Side chain by side chain: a nanobody for a DUF5615 protein

A tyrosine sits on a strand near the end of our target, a bacterial DUF5615 domain-containing protein, offering a binder both a ring to lean on and a hydroxyl for hydrogen bonds.

The target sequence: MAAAIRLYLDENLTPAIAEQLRLRGIDAVSVRDLDALGESDASHLKRAVEMERVLVTADTDLLVMASEGAEHWGIIYGKPNKHSIGDWVTKCELICSVYDADEMKNHVEYLEHGKKQS

The starting nanobody: EVQLVESGGGLVQAGGSLRLSCAASGFTFSNYIDYWYRQAPGKQRVVVASIYINGGTSYSNSVKGRFTISRDNAKNTVYLQMNSLKPEDTAVYYCARSEYTSTNYRIHWGQGTQVTVSS

Computed backbone of the complex, before any changes:
């Protein structure tokens, strides 16, 4: 059976996003819920891997780390200051509905991937 | 100006093969990830395969063992070799390149190429 995605939201995302995702049945935690504020991007990626969670972030440094060979259990990236709380919640929920946990390993998915301009 | 130009789509019978190409031009960032996505009628656009700048690849479960993504750096072209095609593979296939620096991020999409697999 395919395992459902579990999310890890970085410190720059309001905990309200994780709370709303949990209300929708998605296993989501935020850095603020874990009292892990002030840690480096590398530390957050490592923790997400140890917890077997997809890291949700607005920081392009995580994308650079992934391209340089850092292994991860998945990254969901969205541009900072472009998305409402509702956008983050709705689009993360969509990603969790179309992929399973194994499909997210070492994969970077984008909040805006479904918005193409024709 | 940046461009991604797809080719190689068409109609093929189940069990057959197709090779999609995506010629990239005008890109200037040194960090990027190349993708093939597909969108079936009435469904969300989803990733099929990705290839990282270091050559690492990833595949969706539905295509593992049947599809192969590759890149020819000299031609700046990304390929998708599709073998053992099934009617369920019918979709518009899009190549995409996400490019980035430590401070900037852009994603670009090709126009899409139709792949139709008849039973």
């Amino acid at each position: 059976m395919a395992a459902a995605i579990r999310l890890y939201l970085d410190e720059n995302l309001t905990p309200a996003i994780a709370e709303q995702l949990r209300l929708r049945g998605i296993d989501a935690v935020s850095v603020r819920d874990l009292d892990a504020l002030g840690e480096s991007d590398a530390s957050h990626l490592k923790r997400a891997v140890e917890m077997e969670r997809v890291l949700v972030t607005a920081d392009t440094d995580l994308l650079v780390m992934a391209s340089e060979g850092a292994e991860h259990w998945g990254i969901i990236y969205g541009k900072p200051n472009k998305h409402s709380i509702g956008d983050w919640v709705t689009k993360c929920e969509l990603i969790c509905s179309v992929y399973d946990a194994d499909e997210m390993k070492n994969h970077v998915e984008y909040l805006e991937h479904g918005k193409k301009q024709s | 100006e940046v461009q991604l130009v797809e080719s190689g789509g068409g109609l093929v019978q189940a069990g057959g093969s197709l090779r999609l190409s995506c010629a990239a031009s005008g890109f200037t960032f040194s960090n990027y990830i190349d993708y093939w996505y597909r969108q079936a009628p009435g469904k969300q656009r989803v990733v099929v395969a990705s290839i990282y700048i270091n050559g690492g690849t990833s595949y969706s479960n539905s295509v593992k063992g049947r599809f192969t993504i590759s890149r020819d750096n000299a031609k700046n072209t990304v390929y998708l070799q599709m073998n053992s095609l099934k009617p369920e593979d019918t979709a518009v296939y899009y190549c995409a390149r996400s490019e980035y620096t430590s401070t900037n991020y852009r994603i670009h999409w090709g126009q899409g190429t139709q792949v139709t697999v008849s039973s």

Residues are numbered sequentially along each chain, without an antibody scheme. Every structure and binding effect here comes from computation rather than experiment.

That tyrosine is target Tyr110. In the starting model it meets Tyr35 from the nanobody's first binding loop, CDR1, and Ser98, Tyr105 and Ile107 from CDR3. CDR3 also reaches the target's helical stretch from Thr60 to Ser67, while CDR2 touches target Asn106. Each mutant is built from and compared with the reference, the best design so far.

Aspartate in place of the binder's Tyr105: keep or toss? Toss; predicted binding is far worse. This CDR3 ring lies against target Leu63, Tyr77, Lys79 and Tyr110, and the mutant cannot be placed reliably. A short, charged side chain probably suits that largely greasy patch poorly.

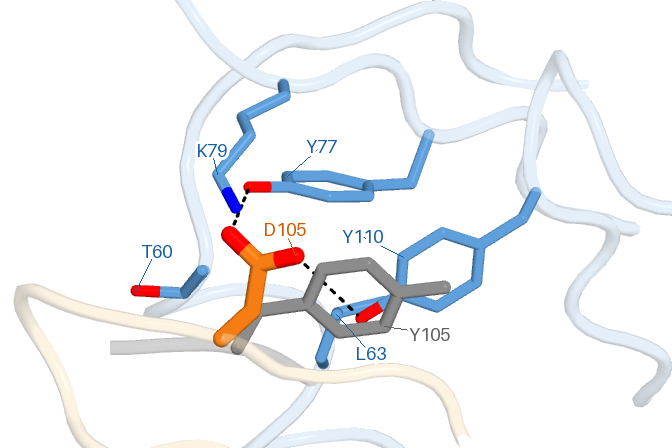
Aspartate (orange) in place of Tyr105 (gray), with target Leu63, Tyr77, Lys79 and Tyr110 in blue. These views use one predicted model apiece and draw its polar contacts as dashes; some don't hold up in repeat predictions, and the text doesn't count them.

True or false: histidine in place of CDR2's Tyr52 would outperform the reference? False; it is predicted to underperform badly. The tyrosine hydrogen-bonds to the backbone of target Asn106, and with histidine no convincing complex emerges. Perhaps histidine keeps a ring's bulk without reaching that bond.

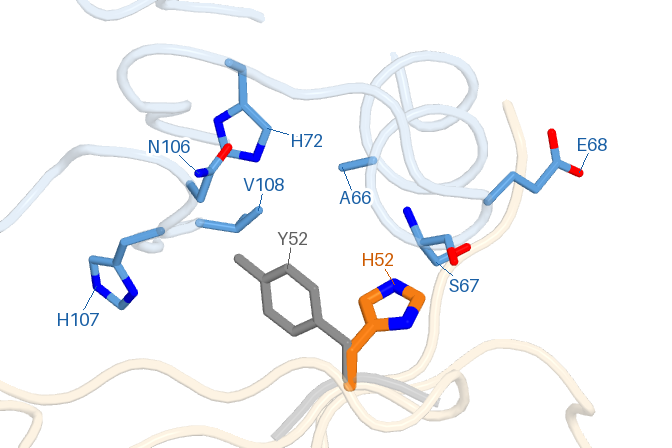
Histidine in place of Tyr52, overlaid on the reference pose, near target Ser67 and Asn106.

Does asparagine in place of the same Tyr52 retain, exceed or fall short of the reference's predicted binding? It exceeds it and becomes the reference. Asn52 trades the Asn106 bond for contact with target Ser67. Binder Ile33 now meets target Ala66, while binder Ile53 and Asn54 engage target Glu68. The smaller side chain may let CDR2 settle against the helix.

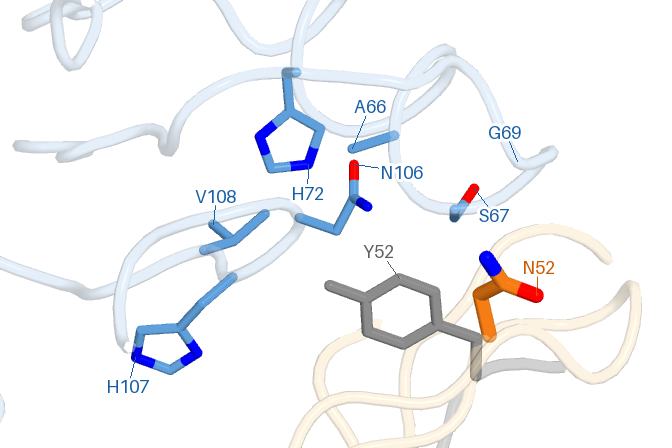
Asparagine in place of Tyr52, with target Ala66, Ser67 and Asn106.

Is the predicted effect of histidine in place of CDR1's Ile33, plus methionine in place of CDR3's Tyr105, positive, negative or null? Strongly negative. Ile33 covers target Ala66 and Ser67, and Tyr105 fills the patch beside target Tyr110. The mutant has no dependable binding geometry, and neither swap can be singled out.

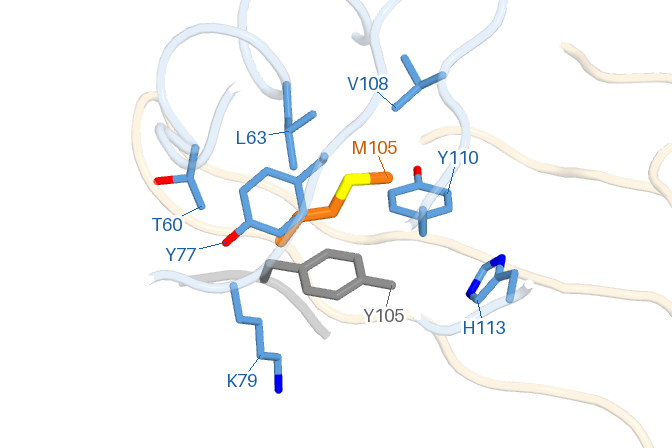
Methionine in place of Tyr105, overlaid on the reference pose, with target Leu63, Tyr77, Lys79 and Tyr110.

Where does a CDR2 mutant with serine in place of Asn54 and arginine in place of Ser58 land? Above the reference in predicted binding, so both swaps carry forward. Ser54 preserves the bond to target Glu68's backbone. Ser58 only grazes the target, whereas Arg58 hydrogen-bonds to its backbone at Glu103 and Lys105 and rests on His107. Longer reach is a plausible benefit, though the swaps are not tested separately.

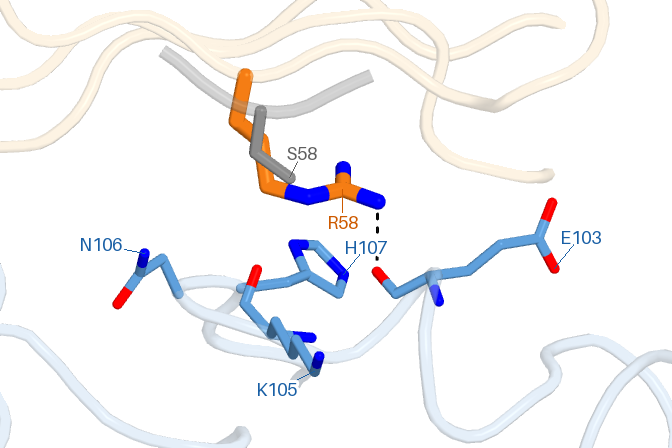
Arginine in place of Ser58, with target Glu103, Lys105 and His107.

Keep or toss threonine in place of CDR2's Ile53? Toss; modelled binding drops sharply. The backbone-to-backbone bond with target Ser67 survives, and threonine adds another bond there, but the packing against target Ser67 and Glu68 disappears. Binder Thr103 also loses its bond to target Thr60. An added polar contact apparently cannot replace isoleucine's nonpolar bulk.

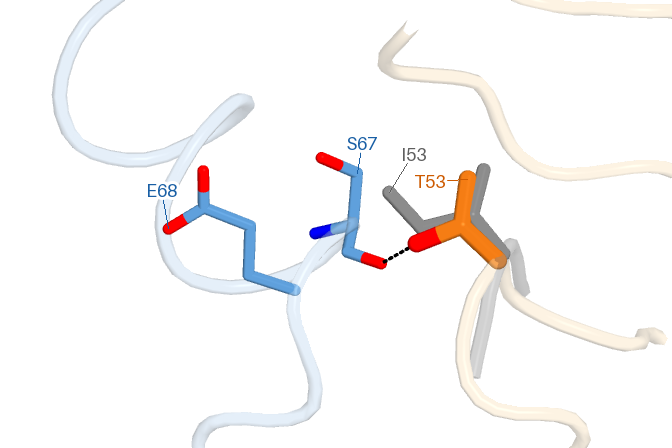
Threonine in place of Ile53, with target Ser67 and Glu68.

True or false: alanine in place of the binder's Tyr105 would beat the reference? False; it is expected to bind worse. Alanine touches target Tyr77 and bonds through its backbone to Lys79, but no longer reaches Leu63 or Tyr110. Binder Tyr35 and Ser98 also lose their hydrogen bonds to target Tyr110, suggesting that the large ring supports its neighbors.

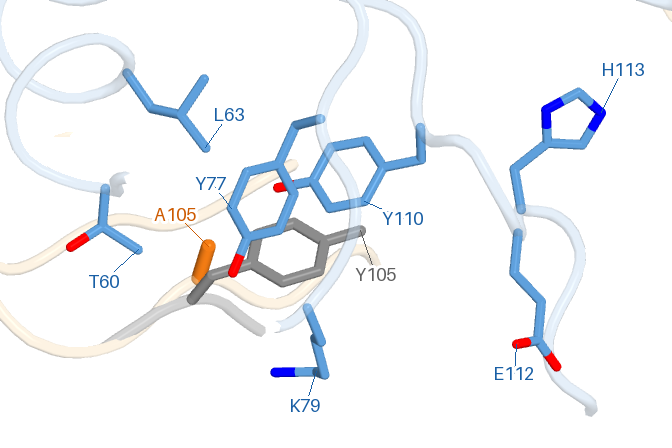
Alanine in place of Tyr105, with target Leu63, Tyr77, Lys79 and Tyr110.

Does arginine in place of CDR3's Asn104 match, exceed or fall short of the reference? It falls far short in predicted binding. Either residue merely brushes target Thr60, so local contacts explain little. Elsewhere, binder Asn31 loses its bonds to target Ser67 and Glu68, and binder Thr101 its bond to Thr60, hinting at disturbed loops.

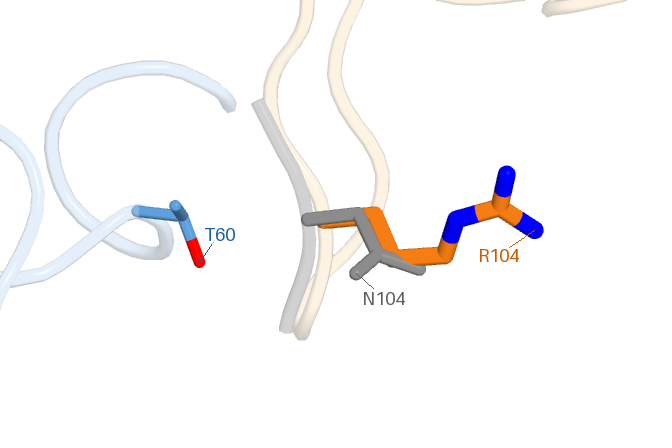
Arginine in place of Asn104, with target Thr60.

In CDR3, is leucine in place of Tyr100, with asparagine in place of Ser102, positive, negative or null for computed affinity? Negative. Tyr100 contacts target Leu63, Ser67 and Tyr110, hydrogen-bonding to the last; leucine meets Leu63 and Val64. Asn102 adds a bond to target Asp61, but CDR2 loses contacts with target Ser67 and Glu68. This mutant alone cannot tell us which swap costs.

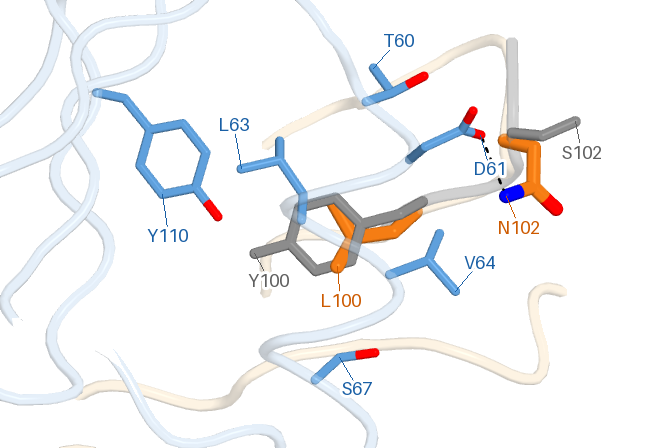
Leucine in place of Tyr100 and asparagine in place of Ser102, with target Asp61, Leu63, Val64 and Tyr110.

Where does methionine in place of the binder's Tyr100 land? Above the reference in predicted binding, and it is carried forward. Methionine gives up target Ser67 and Tyr110 and nestles against Leu63 and Val64. Leucine has those same partners, so the contacts alone do not explain the gain; a flexible, unbranched chain may simply fit better.

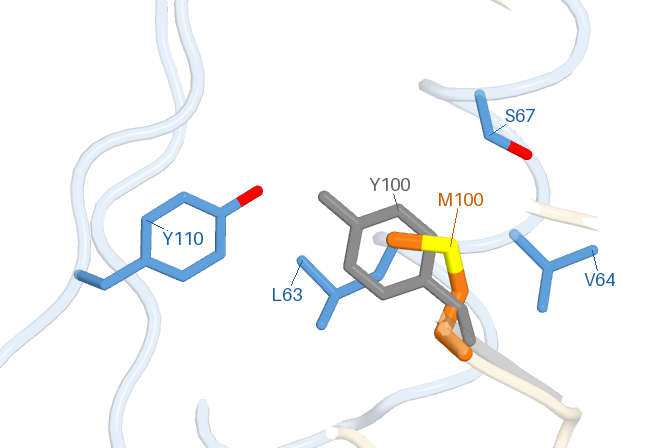
Methionine in place of Tyr100, with target Leu63, Val64, Ser67 and Tyr110.

Threonine in place of CDR3's Ser102: keep or toss? Either; predicted binding is about the same, so serine stays. Threonine preserves the backbone hydrogen bond to target Thr60 and adds contact with Asp61, to no evident benefit.

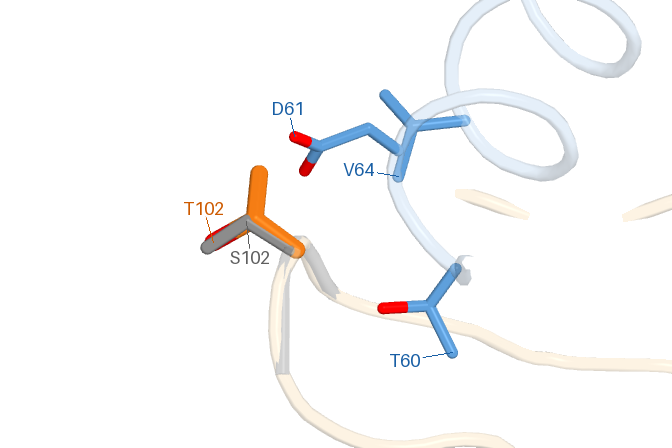
Threonine in place of Ser102, with target Thr60, Asp61 and Val64.

True or false: histidine in place of that Ser102 would outperform the reference? False; the two roughly tie in the prediction, and the reference stands. Histidine keeps the bond to target Thr60, hydrogen-bonds to Asp61 and lies against Asp61 and Val64. More contacts need not mean a better interface.

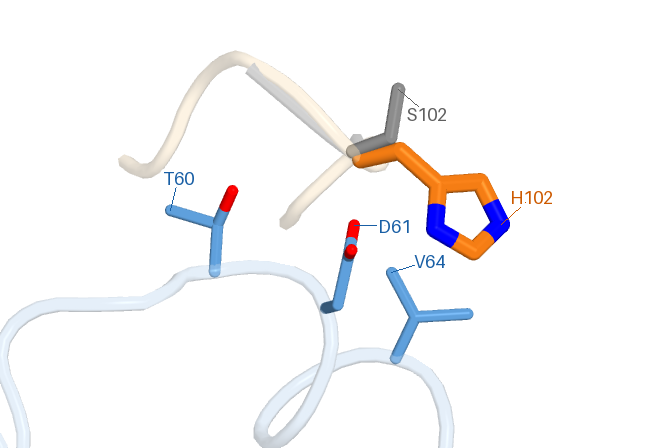
Histidine in place of Ser102, with target Thr60, Asp61 and Val64.

Does asparagine in place of Ser102, now alone, retain, exceed or fall short of the reference's modelled binding? It roughly retains it, and serine again stays. Asparagine bonds to and touches target Asp61. Every residue tried here keeps the backbone bond to target Thr60, which may be what matters. The tie also points to leucine as the likelier liability in the earlier pair, although the background differs.

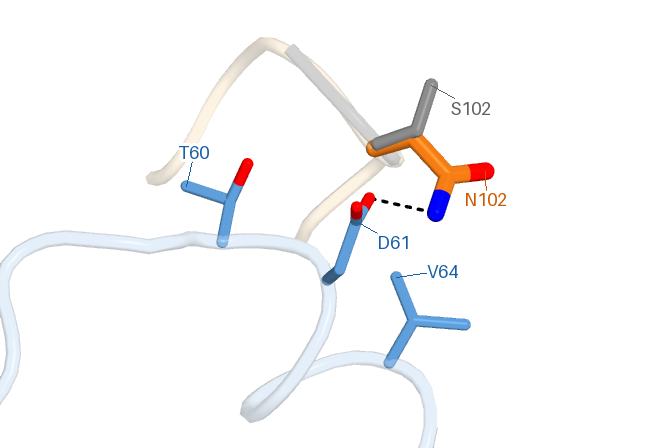
Asparagine in place of Ser102, with target Thr60, Asp61 and Val64.

Is the expected effect of leucine in place of CDR2's Arg58, with methionine in place of CDR3's Ser98, positive, negative or null? Heavily negative. Leucine touches target Asn106 and His107 but cannot make arginine's hydrogen bonds, while methionine meets target Val108 instead of bonding to Tyr110. The nanobody shifts, and its Tyr35 also lets go of Tyr110. Either swap, or both, could be responsible.

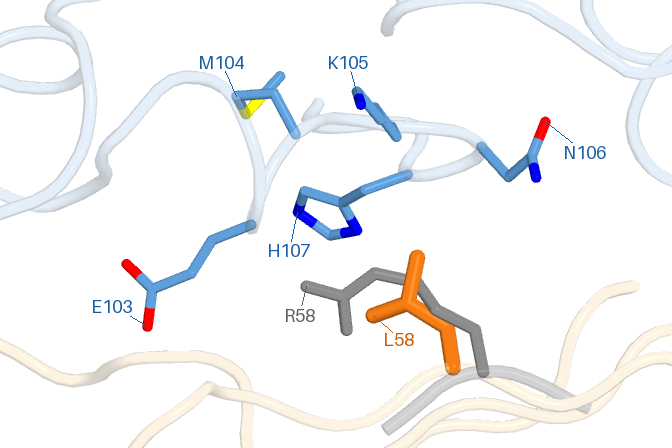
Leucine in place of Arg58, with target Glu103, Lys105, Asn106 and His107.

Where does lysine in place of CDR3's Ile107 land? Far below the reference in predicted binding. Isoleucine presses against target Tyr110, and the mutant yields no trustworthy arrangement. Putting a charge into that nonpolar contact is probably costly.

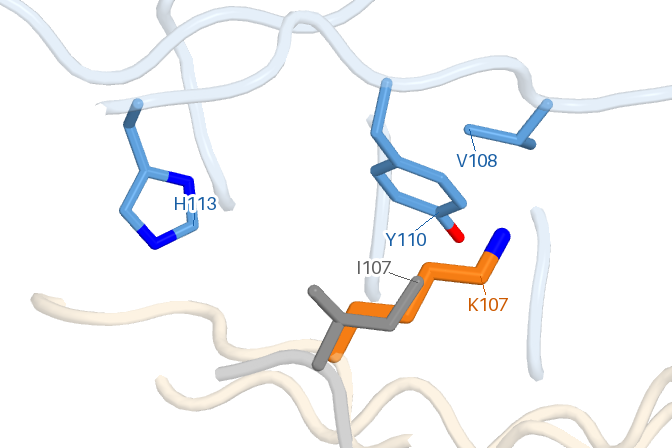
Lysine in place of Ile107, overlaid on the reference pose, with target Val108, Tyr110 and His113.

Leucine in place of CDR2's Asn52 and tryptophan in place of CDR3's Thr101: keep or toss? Toss; computed binding is much worse. Asn52 sits against target Ser67, and Thr101's backbone bonds to target Thr60. The mutant's placement is too uncertain to read, so crowding by either swap is only a guess.

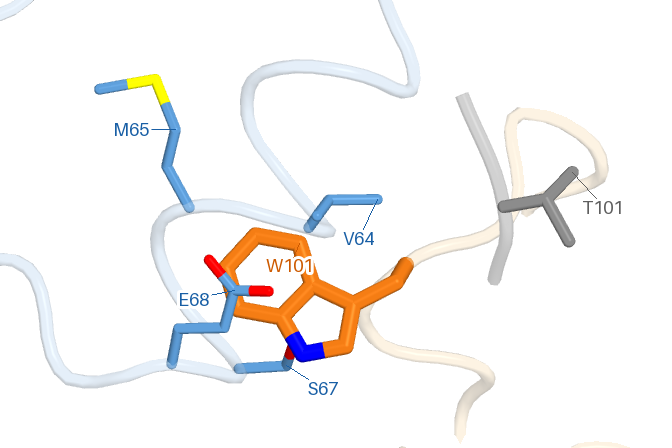
Tryptophan in place of Thr101, overlaid on the reference pose, with target Val64, Met65, Ser67 and Glu68.

True or false: a binder with histidine in place of Asn52 and isoleucine in place of Met100 would beat the reference? False; it is predicted to do far worse. The original residues contact target Ser67, Leu63 and Val64, and no credible complex forms in the mutant's model. Histidine's earlier showing at 52 makes it a suspect, but branched isoleucine may contribute.

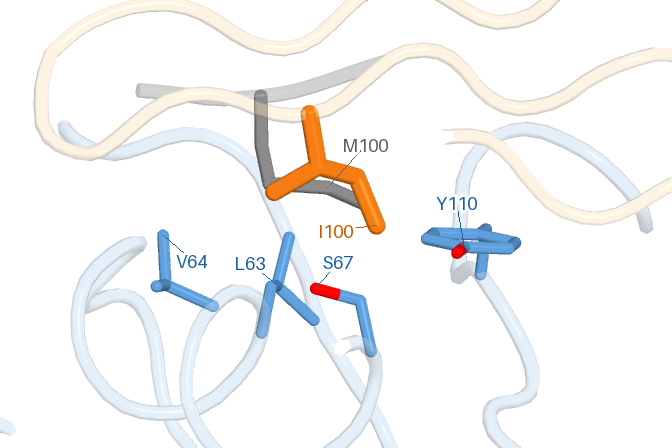
Isoleucine in place of Met100, with target Leu63, Val64, Ser67 and Tyr110.

Does tryptophan in place of CDR2's Arg58 retain, exceed or fall short of the reference's predicted binding? It exceeds it and becomes the reference. Tryptophan keeps a bond to target Glu103's backbone, drops the one to Lys105, and lies against Tyr99 and His107. A broad ring that also donates a hydrogen bond seems well matched to these aromatic neighbors. Other contacts adjust too: binder Asn61 engages target Glu103, binder Tyr37 switches from target Glu109 to His113, and binder Tyr35 loses its bond to target Val108.

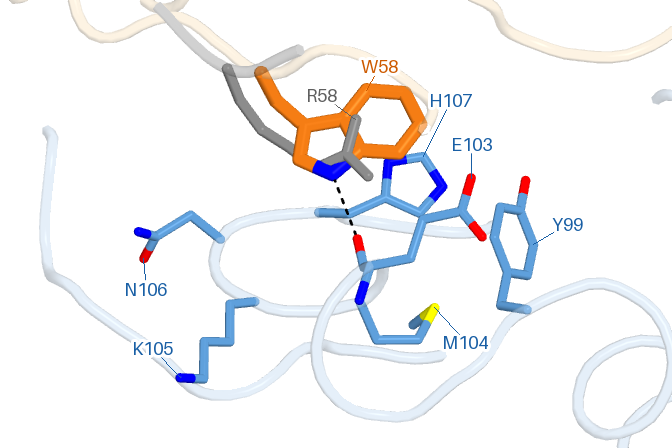
Tryptophan in place of Arg58, with target Tyr99, Glu103, Lys105 and His107.

This mutant is the best design overall and is predicted to bind far better than the start. It carries asparagine in place of Tyr52, serine in place of Asn54, tryptophan in place of Ser58 and methionine in place of Tyr100.

Its sequence: EVQLVESGGGLVQAGGSLRLSCAASGFTFSNYIDYWYRQAPGKQRVVVASINISGGTWYSNSVKGRFTISRDNAKNTVYLQMNSLKPEDTAVYYCARSEMTSTNYRIHWGQGTQVTVSS

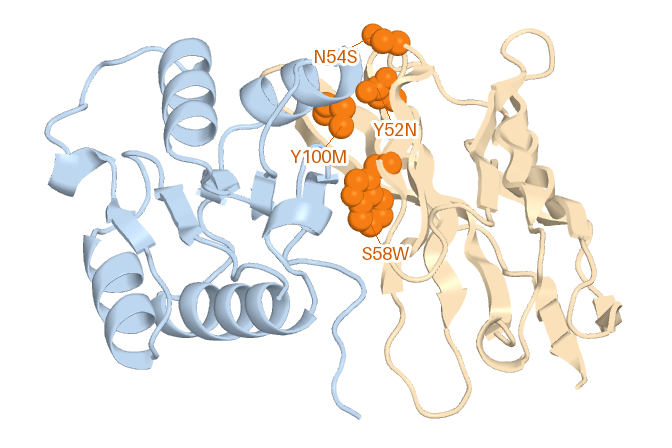
The final complex, with the target pale blue, the binder pale orange and the side chains that differ from the start as orange spheres.

So what does this target want from a binder? Around target Tyr110, the predictions favor a large aromatic ring at binder position 105 and a nonpolar side chain at 107, with Tyr35 and Ser98 supplying hydrogen bonds. Along the target's helical stretch, they favor a small polar residue at 52, isoleucine's bulk at 53 and flexible methionine at 100. Beside target Tyr99 and His107, they prefer tryptophan at 58, which can both pack and reach the target backbone. Binder position 102 appears to work through its backbone and tolerates each side chain tried alone.

The predictions argue against shrinking the binder's Tyr105, putting a charge at 105 or 107, and using histidine at 52 or threonine at 53. They also disfavor arginine at 104, even though that position makes almost no contact with the target.